# Nanobody design against the phosphorelay protein LuxU

Target, LuxU from Vibrio brasiliensis (possibly one domain of it): MEYSCTELNYLINNVCFGNEADAMSLIKNLRSEILALGICCDPTSQSFVSIEDISSRKHKLVGSSGLLGLFSLSKYLREIVFIDGQFEYNYYTFVASIRAIISYLDELIRQLGKGKSYRCTCHIE

Starting nanobody, numbered sequentially rather than by an antibody scheme: QVQLQESGGGLVQPGGSLRLSCAASGTISELDSLGWYRQAPGKERELVASIVDPPNTKYAESVEGRFTISRDNVKNTLYLQMNSLKPEDTAMYYCRDFLYQSWGQGTQVTVSS

Co-folded model of the target and the binder:
Amino acid sequence: MEYSCTELNYLINNVCFGNEADAMSLIKNLRSEILALGICCDPTSQSFVSIEDISSRKHKLVGSSGLLGLFSLSKYLREIVFIDGQFEYNYYTFVASIRAIISYLDELIRQLGKGKSYRCTCHIE
Amino acid sequence: QVQLQESGGGLVQPGGSLRLSCAASGTISELDSLGWYRQAPGKERELVASIVDPPNTKYAESVEGRFTISRDNVKNTLYLQMNSLKPEDTAMYYCRDFLYQSWGQGTQVTVSS
Repeated sequence: MEYSCTELNYLINNVCFGNEADAMSLIKNLRSEILALGICCDPTSQSFVSIEDISSRKHKLVGSSGLLGLFSLSKYLREIVFIDGQFEYNYYTFVASIRAIISYLDELIRQLGKGKSYRCTCHIE
Repeated sequence: QVQLQESGGGLVQPGGSLRLSCAASGTISELDSLGWYRQAPGKERELVASIVDPPNTKYAESVEGRFTISRDNVKNTLYLQMNSLKPEDTAMYYCRDFLYQSWGQGTQVTVSS
């Protein structure tokens, strides 16, 4: 999953009405929820989170990311599948997905922190 | 690769306190993928505390109210403040990055009279 200049601009302009601090806050909140979900799936923790609860929380993040215009992320989350009764397999597969998602969100945060005139352009050059 | 180094373990009497440190280096994005784990003799490793913004910060039920996880992003260091220590807290304590599945070497905590 790769950085999308178009999606970042949509979040800033269409969701946050130009408010970059709000965009930053929304991205950071989403990032925190992704990490929390990954920790809940960790087989070395005595988490009481069921597969149904994990799937429900993932489904909410599909919706939240879509409402923010982060369509690449929303699609990526939607494609994550949990196999019933395969907790350890689901965890390792999901951890790899979480690394990809965190890398994507950290790139959005990095680009947003540059300020408008230093942000990379949407494939214009 | 993330490299993790724990310190601050030792021998302490029941009711005492210790502060564990986990220095992180290497390829690292944020400290919030780190957590504290422990392994008591004859038991499996278990999560003690994970650092995420509230309400996502988690503690094992057995340590809630006694242990506090915190971080210093300038020093790239994760902390575990352990108060009101009990003999059942005796374990090897590990720092772990769950994203890269990296473990530190561990630091021994022994609570004994």

All structures and outcomes here are computed predictions, not measurements.

## 1. Leu99→Thr

Binder Leu99, in CDR3, lies against the target's Leu35, Ile98 and Arg99, and forms a backbone hydrogen bond with Arg99. The variant scores far below the starting design. No reliable binding pose emerges. Threonine is shorter and more polar, and probably cannot cover this largely nonpolar patch.

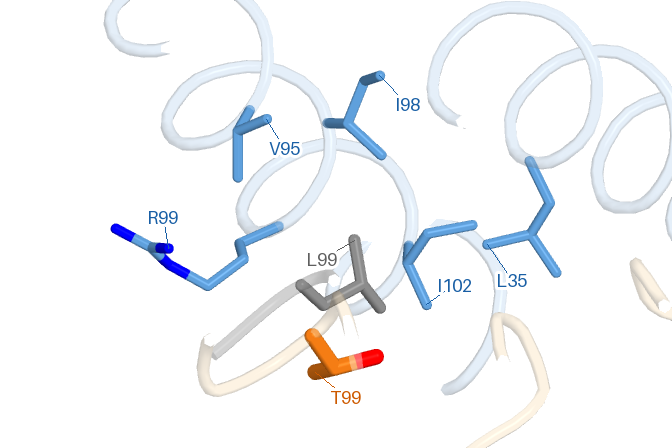
Leu99→Thr laid onto the earlier pose near Leu35, Ile98 and Arg99, with the old side chain gray, the new one orange and target residues blue. The close-ups each come from a single predicted structure, whose polar contacts are dashed; the text counts only contacts that most of the models share.

## 2. Phe98→Leu

The ring of binder Phe98, also in CDR3, rests on the target's Leu35, Gly38 and Ile39. Leucine here brings a large predicted loss, and the complex cannot be modelled with confidence. Both residues are hydrophobic, so the site seems to need the size or flat face of a ring as well.

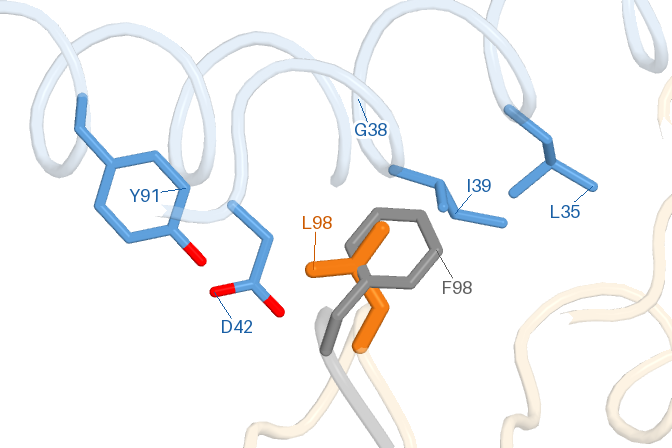
Phe98→Leu beside target Leu35, Gly38 and Ile39.

## 3. Ser33→Val

Binder Ser33, in CDR1, only grazes target Leu35. The valine variant underperforms badly in silico and yields no trustworthy pose. Its branched, wholly nonpolar side chain may sit poorly here, but so light a contact does not explain the size of the loss.

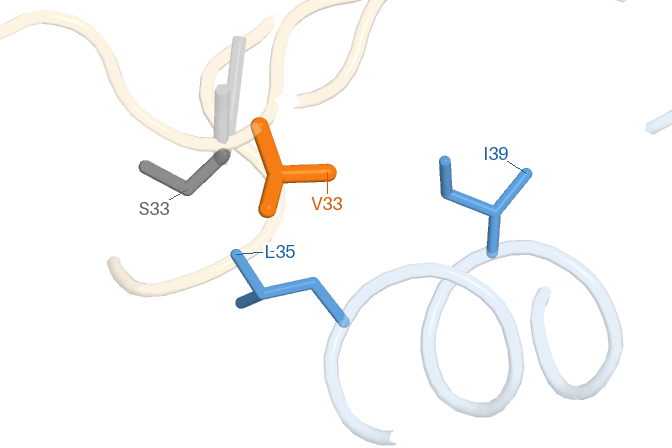
Ser33→Val near target Leu35 and Ile39.

## 4. Ser33→Thr

This edit replaces the same serine, at the edge of target Leu35. The variant scores level with the starting design, which remains the running best. Threonine brushes Leu35 just as serine does. It is close to valine in shape, so its hydroxyl may be what makes a branched side chain tolerable.

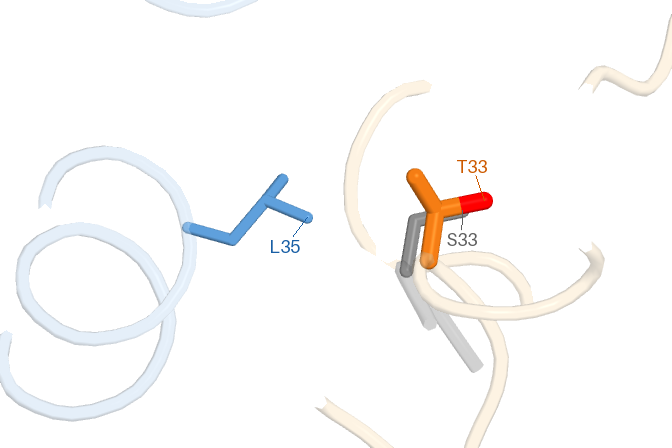
Ser33→Thr next to target Leu35.

## 5. Leu99→Asn

Binder Leu99, which covers the target's Leu35, Ile98 and Arg99, gives way to an amide of similar size. The edit is predicted to weaken binding sharply, leaving no dependable pose. Together with threonine, this suggests that the position needs nonpolar surface as well as bulk.

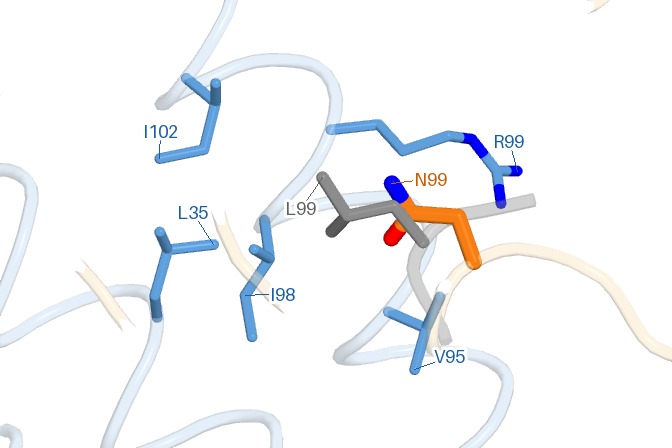
Leu99→Asn laid onto the earlier pose, near target Leu35, Ile98 and Arg99.

## 6. Phe98→Trp

Tryptophan replaces the binder ring that sits on target Leu35, Gly38 and Ile39. The variant comes out ahead in the prediction and becomes the running best.

Trp98 keeps those contacts, extends to the target's Asp42, Val95 and Ile98, and hydrogen-bonds to Asp42. The larger ring probably fills the hydrophobic pocket between the helices more fully, while its NH offers a hydrogen bond that phenylalanine cannot. Nearby, binder Leu99 moves from target Ile98 to Ile102, binder Tyr37 loses its hydrogen bond to Asp42, and binder Tyr100 loosens from Arg99.

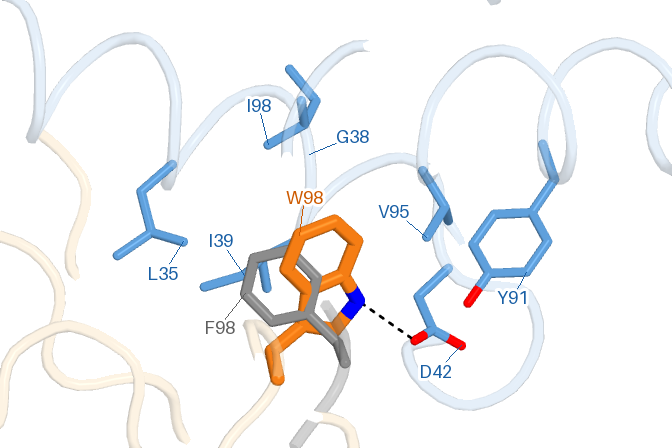
Phe98→Trp among target Leu35, Gly38, Ile39, Asp42, Val95 and Ile98.

## 7. Asn56→Arg

In the running best, CDR2 residue Asn56 makes only glancing contact with target Arg57. The prediction is essentially unchanged, and the edit is not kept. Arg56 forms a salt bridge with target Glu33, hydrogen-bonds to Asn29 and lies against Ser32, while binder Trp98 loses its bond to Asp42. The changes may offset each other, or the new polar contacts may barely repay the cost of displacing water.

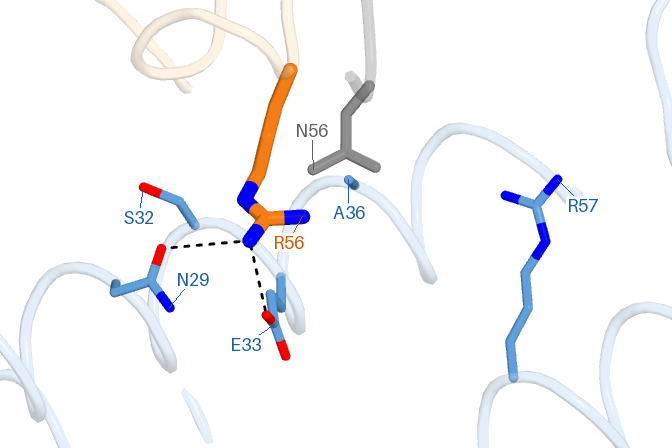
Asn56→Arg with target Asn29, Ser32, Glu33 and Arg57.

## 8. Pro54→Asn

Binder Pro54, in CDR2, has no persistent contact with the target. Asparagine gives a predicted gain and is carried forward. Asn54 makes no lasting contact either, so the contacts do not explain the result. Removing proline's backbone constraint may let the loop settle more favorably.

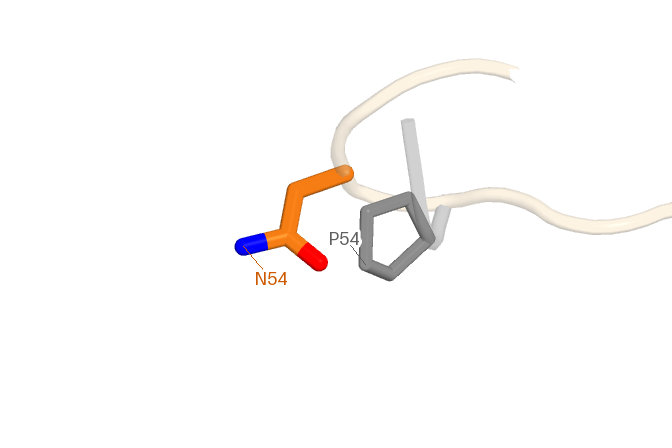
Pro54→Asn, with the old binder laid onto the new pose and no target residue close enough to draw.

## 9. Tyr100→Trp

Binder Tyr100, in CDR3, skims target Arg99. The variant scores about the same as the running best, so tyrosine stays. Trp100 lies more fully against Arg99, a common arrangement for a ring and an arginine, but this contact apparently adds little.

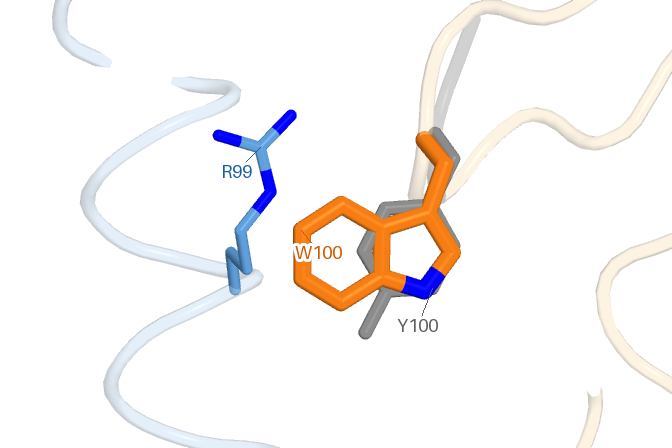
Tyr100→Trp beside target Arg99.

## 10. Trp98→Tyr

Binder Trp98 now contacts the target's Gly38, Ile39, Phe94, Val95 and Ile98, with hydrogen bonds to Asp42 and the Gly38 backbone. Tyrosine comes out behind in the prediction.

Tyr98 keeps Gly38 and Ile39 and hydrogen-bonds to the backbone of target Leu35, but no longer reaches Phe94, Val95 or Ile98. New contacts elsewhere, such as binder Thr57 on target Ile39, do not make up the difference. As with phenylalanine and leucine, the smaller side chain probably underfills the pocket.

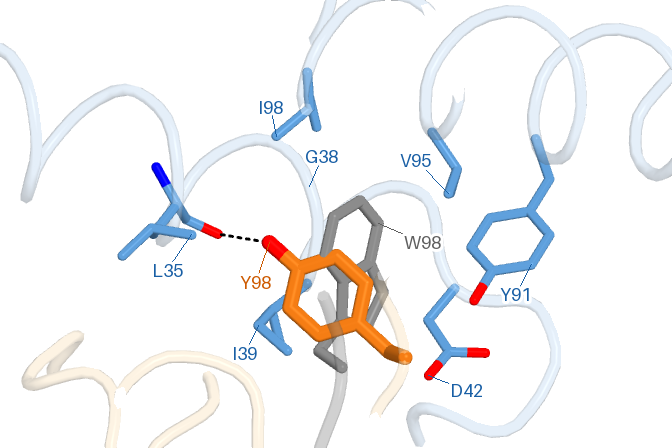
Trp98→Tyr among target Leu35, Gly38, Ile39, Val95 and Ile98.

## 11. Asp32→Asn

Binder Asp32, in CDR1, forms a salt bridge with target Arg31 and leans on Leu35. The amide variant scores far below the running best. Asn32 is left with only faint contact to either residue. Because the edit preserves shape while removing charge, the salt bridge is the likely source of the difference.

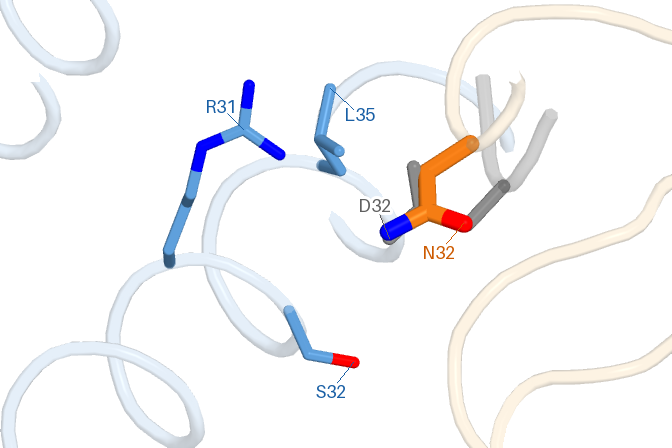
Asp32→Asn near target Arg31, Ser32 and Leu35.

## 12. Tyr100→Gln

Glutamine replaces the binder tyrosine that lightly touches target Arg99. There is no clear predicted gain or loss, and the edit is dropped. Gln100 meets Arg99 just as lightly, and binder Val52 slips off target Ser32. With tyrosine, tryptophan and glutamine all comparable, this side chain seems to matter little.

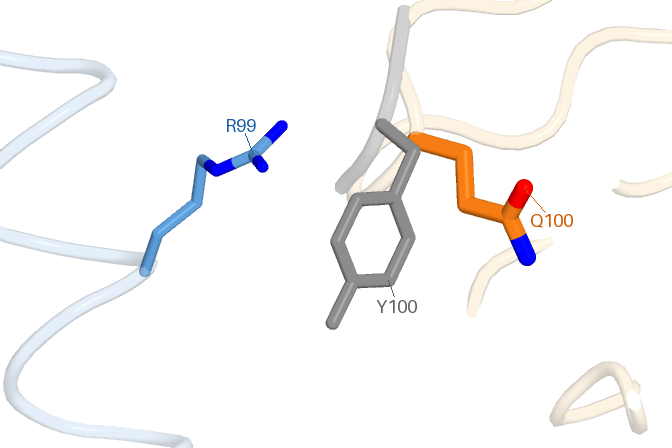
Tyr100→Gln beside target Arg99.

## 13. Asp32→Met

Binder Asp32, paired with target Arg31 and resting on Leu35, becomes a flexible, nonpolar residue. The predicted loss is large. Met32 finds no stable contact, even with Leu35. Binder Asp53 picks up a salt bridge to Arg31, but that does not rescue the variant, suggesting that the placement of the charge matters.

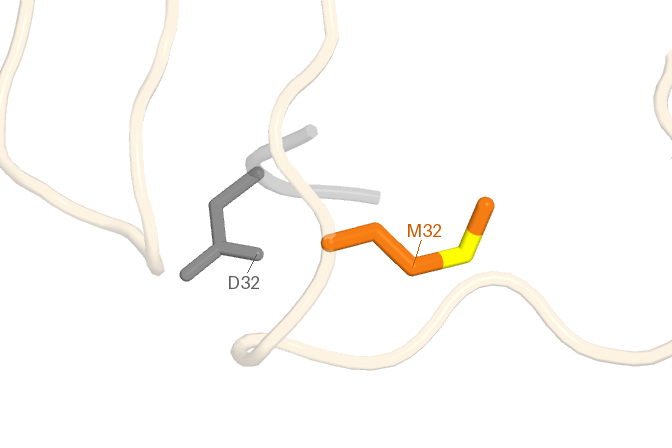
Asp32→Met, with the old binder laid onto the new pose and no target residue near enough to show.

## 14. Leu99→Gly

In the running best, binder Leu99 lies on target Arg99 and Ile102 and keeps its backbone hydrogen bond to Arg99. Glycine underperforms by a wide margin in silico, with no convincing pose. It could in principle make the same backbone bond, so the likely costs are the missing nonpolar side chain and a floppier CDR3.

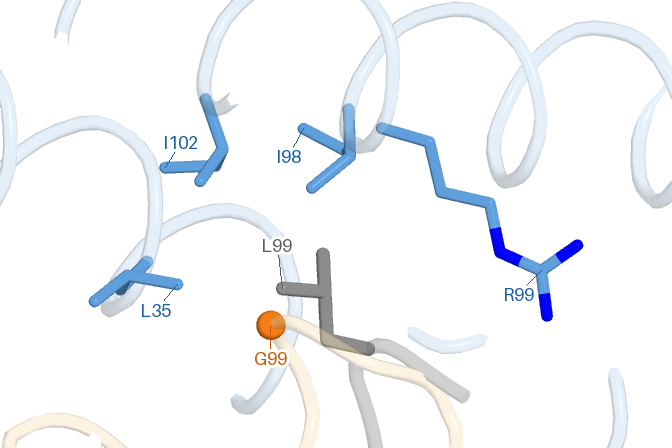
Leu99→Gly near target Leu35, Ile98, Arg99 and Ile102.

## 15. Arg96→His

Binder Arg96, at the base of CDR3, forms a salt bridge with target Asp42 and a hydrogen bond with Tyr91. Histidine is predicted to weaken binding greatly.

His96 holds no lasting contact, the nanobody shifts on the target, and binder Trp98 loses its bond to the Gly38 backbone. Shorter and mostly uncharged, histidine probably cannot replace an ion pair that helps position the whole loop.

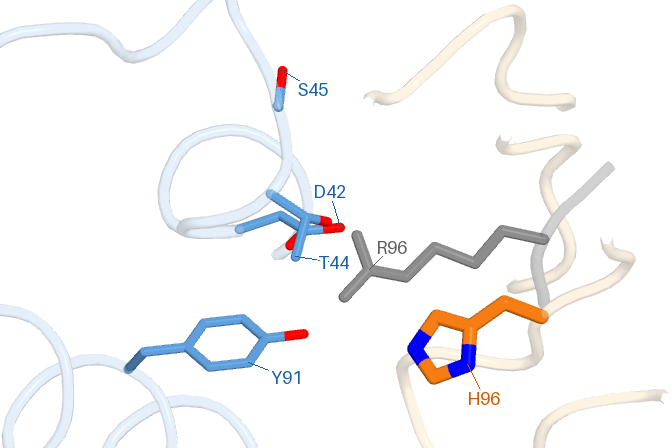
Arg96→His with target Asp42, Thr44, Ser45 and Tyr91.

## 16. Asp32→Tyr

An aromatic residue replaces the binder aspartate that pairs with target Arg31 and touches Leu35. The variant falls far behind in the prediction.

Tyr32 lies against both residues and hydrogen-bonds to Arg31, although binder Trp98 loses its bond to target Gly38. Asparagine, methionine and tyrosine all lack the negative charge, and neutral contacts appear unable to stand in for it.

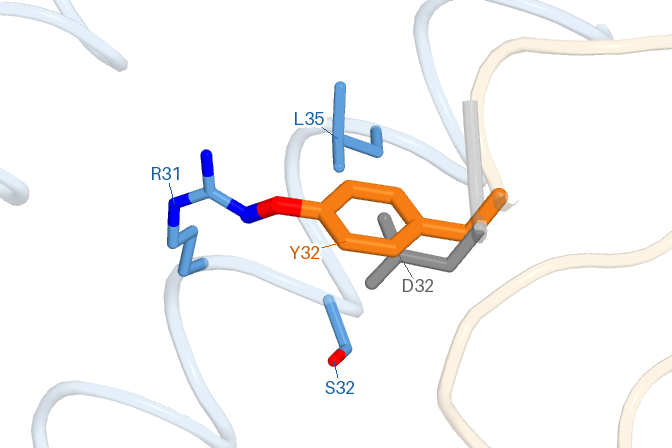
Asp32→Tyr beside target Arg31, Ser32 and Leu35.

## 17. Ser50→Asp

Binder Ser50, in CDR2, sits at the fringe of target Ile39. Aspartate scores far below the running best. Asp50 makes no consistent contact and the pose moves, costing binder Trp98 its bond to target Gly38 and binder Val52 its contact with target Ser32. A carboxylate without a partner, so near a hydrophobic residue, is probably costly to bury.

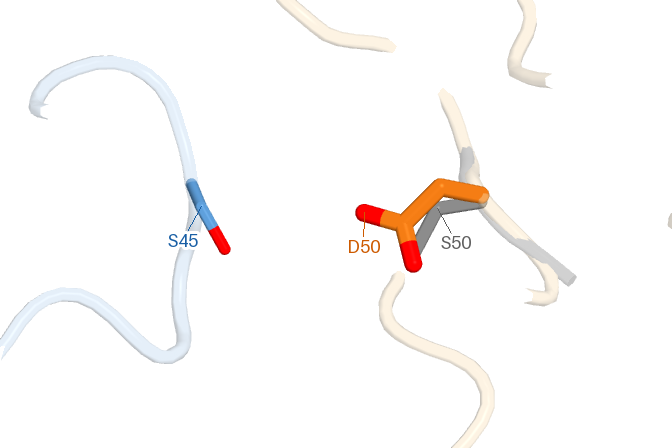
Ser50→Asp near target Ser45, with the old binder laid onto the new pose.

## 18. Lys58→Phe

Binder Lys58, in CDR2, has marginal contact with target Phe48. The edit is a predicted loss. Phe58 does not stack with Phe48 or settle against any other target residue. The rigid ring may be poorly aimed, though the contacts give no clear reason for the drop.

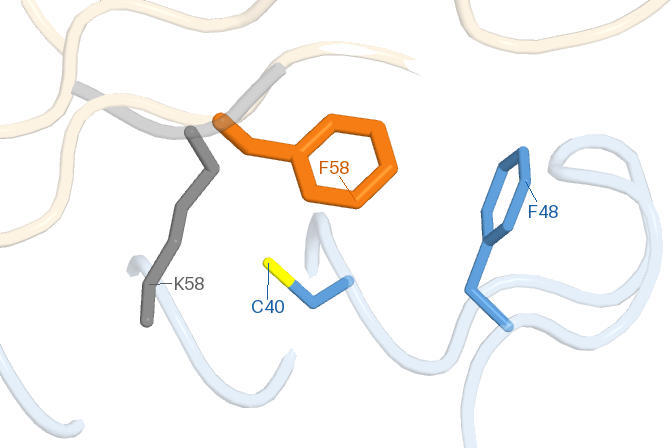
Lys58→Phe near target Cys40 and Phe48.

## 19. Ser33→Ala

In the running best, binder Ser33 rests against target Leu35. Alanine outperforms it in silico and is kept.

Ala33 holds the same contact. Elsewhere, binder framework residues Glu44 and Arg45 gain hydrogen bonds to target Gln46 and Thr44, respectively, while a few contacts lapse, including binder Asp32 on Leu35. A methyl group plausibly suits the leucine better than a hydroxyl does, without valine's branching. Threonine's level result shows that size is not the whole explanation.

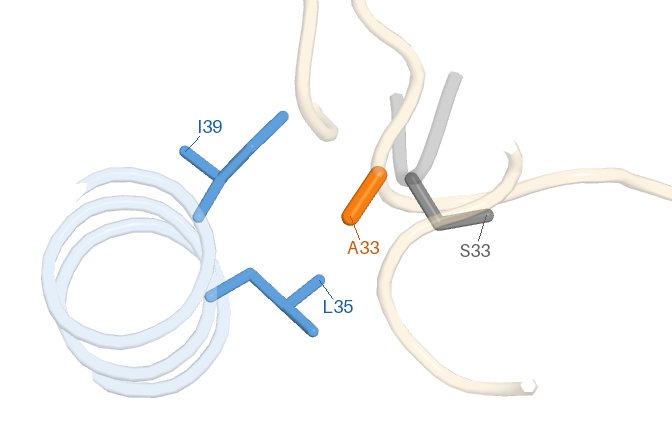
Ser33→Ala near target Leu35 and Ile39.

## The best design

The best design carries Ser33→Ala + Pro54→Asn + Phe98→Trp. It scores far above the starting nanobody, and its interface is predicted with confidence.

Final sequence: QVQLQESGGGLVQPGGSLRLSCAASGTISELDALGWYRQAPGKERELVASIVDNPNTKYAESVEGRFTISRDNVKNTLYLQMNSLKPEDTAMYYCRDWLYQSWGQGTQVTVSS

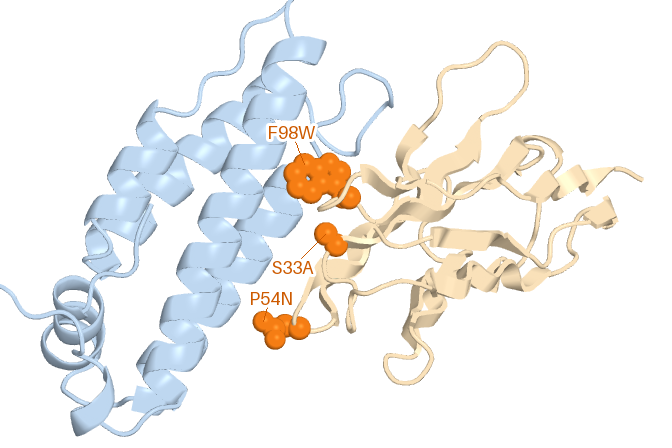
The final complex, with the target pale blue, the binder pale orange and the side chains that differ from the start as orange spheres.

## What LuxU wants from a binder

The predictions favor a large aromatic side chain in the pocket formed by target Gly38, Ile39, Tyr91, Phe94, Val95 and Ile98. Tryptophan at binder position 98 does best of those tried, combining broad nonpolar contact with hydrogen bonding. Next to it, binder Leu99 supplies nonpolar bulk against target Arg99, and polar or smaller replacements fare very poorly.

Salt bridges flank this core: binder Asp32 with target Arg31, and binder Arg96 with target Asp42. The predictions favor keeping both, as every replacement tried at either position brings a large loss.

Around the core, they favor a small alanine at binder position 33 against target Leu35, and asparagine over proline at 54, which seems to act indirectly. Binder positions 56 and 100 tolerate the changes tried, but added contacts there bring no gain. Valine at binder position 33, an unpaired acid at 50 near target Ile39, and phenylalanine in place of Lys58 are best avoided.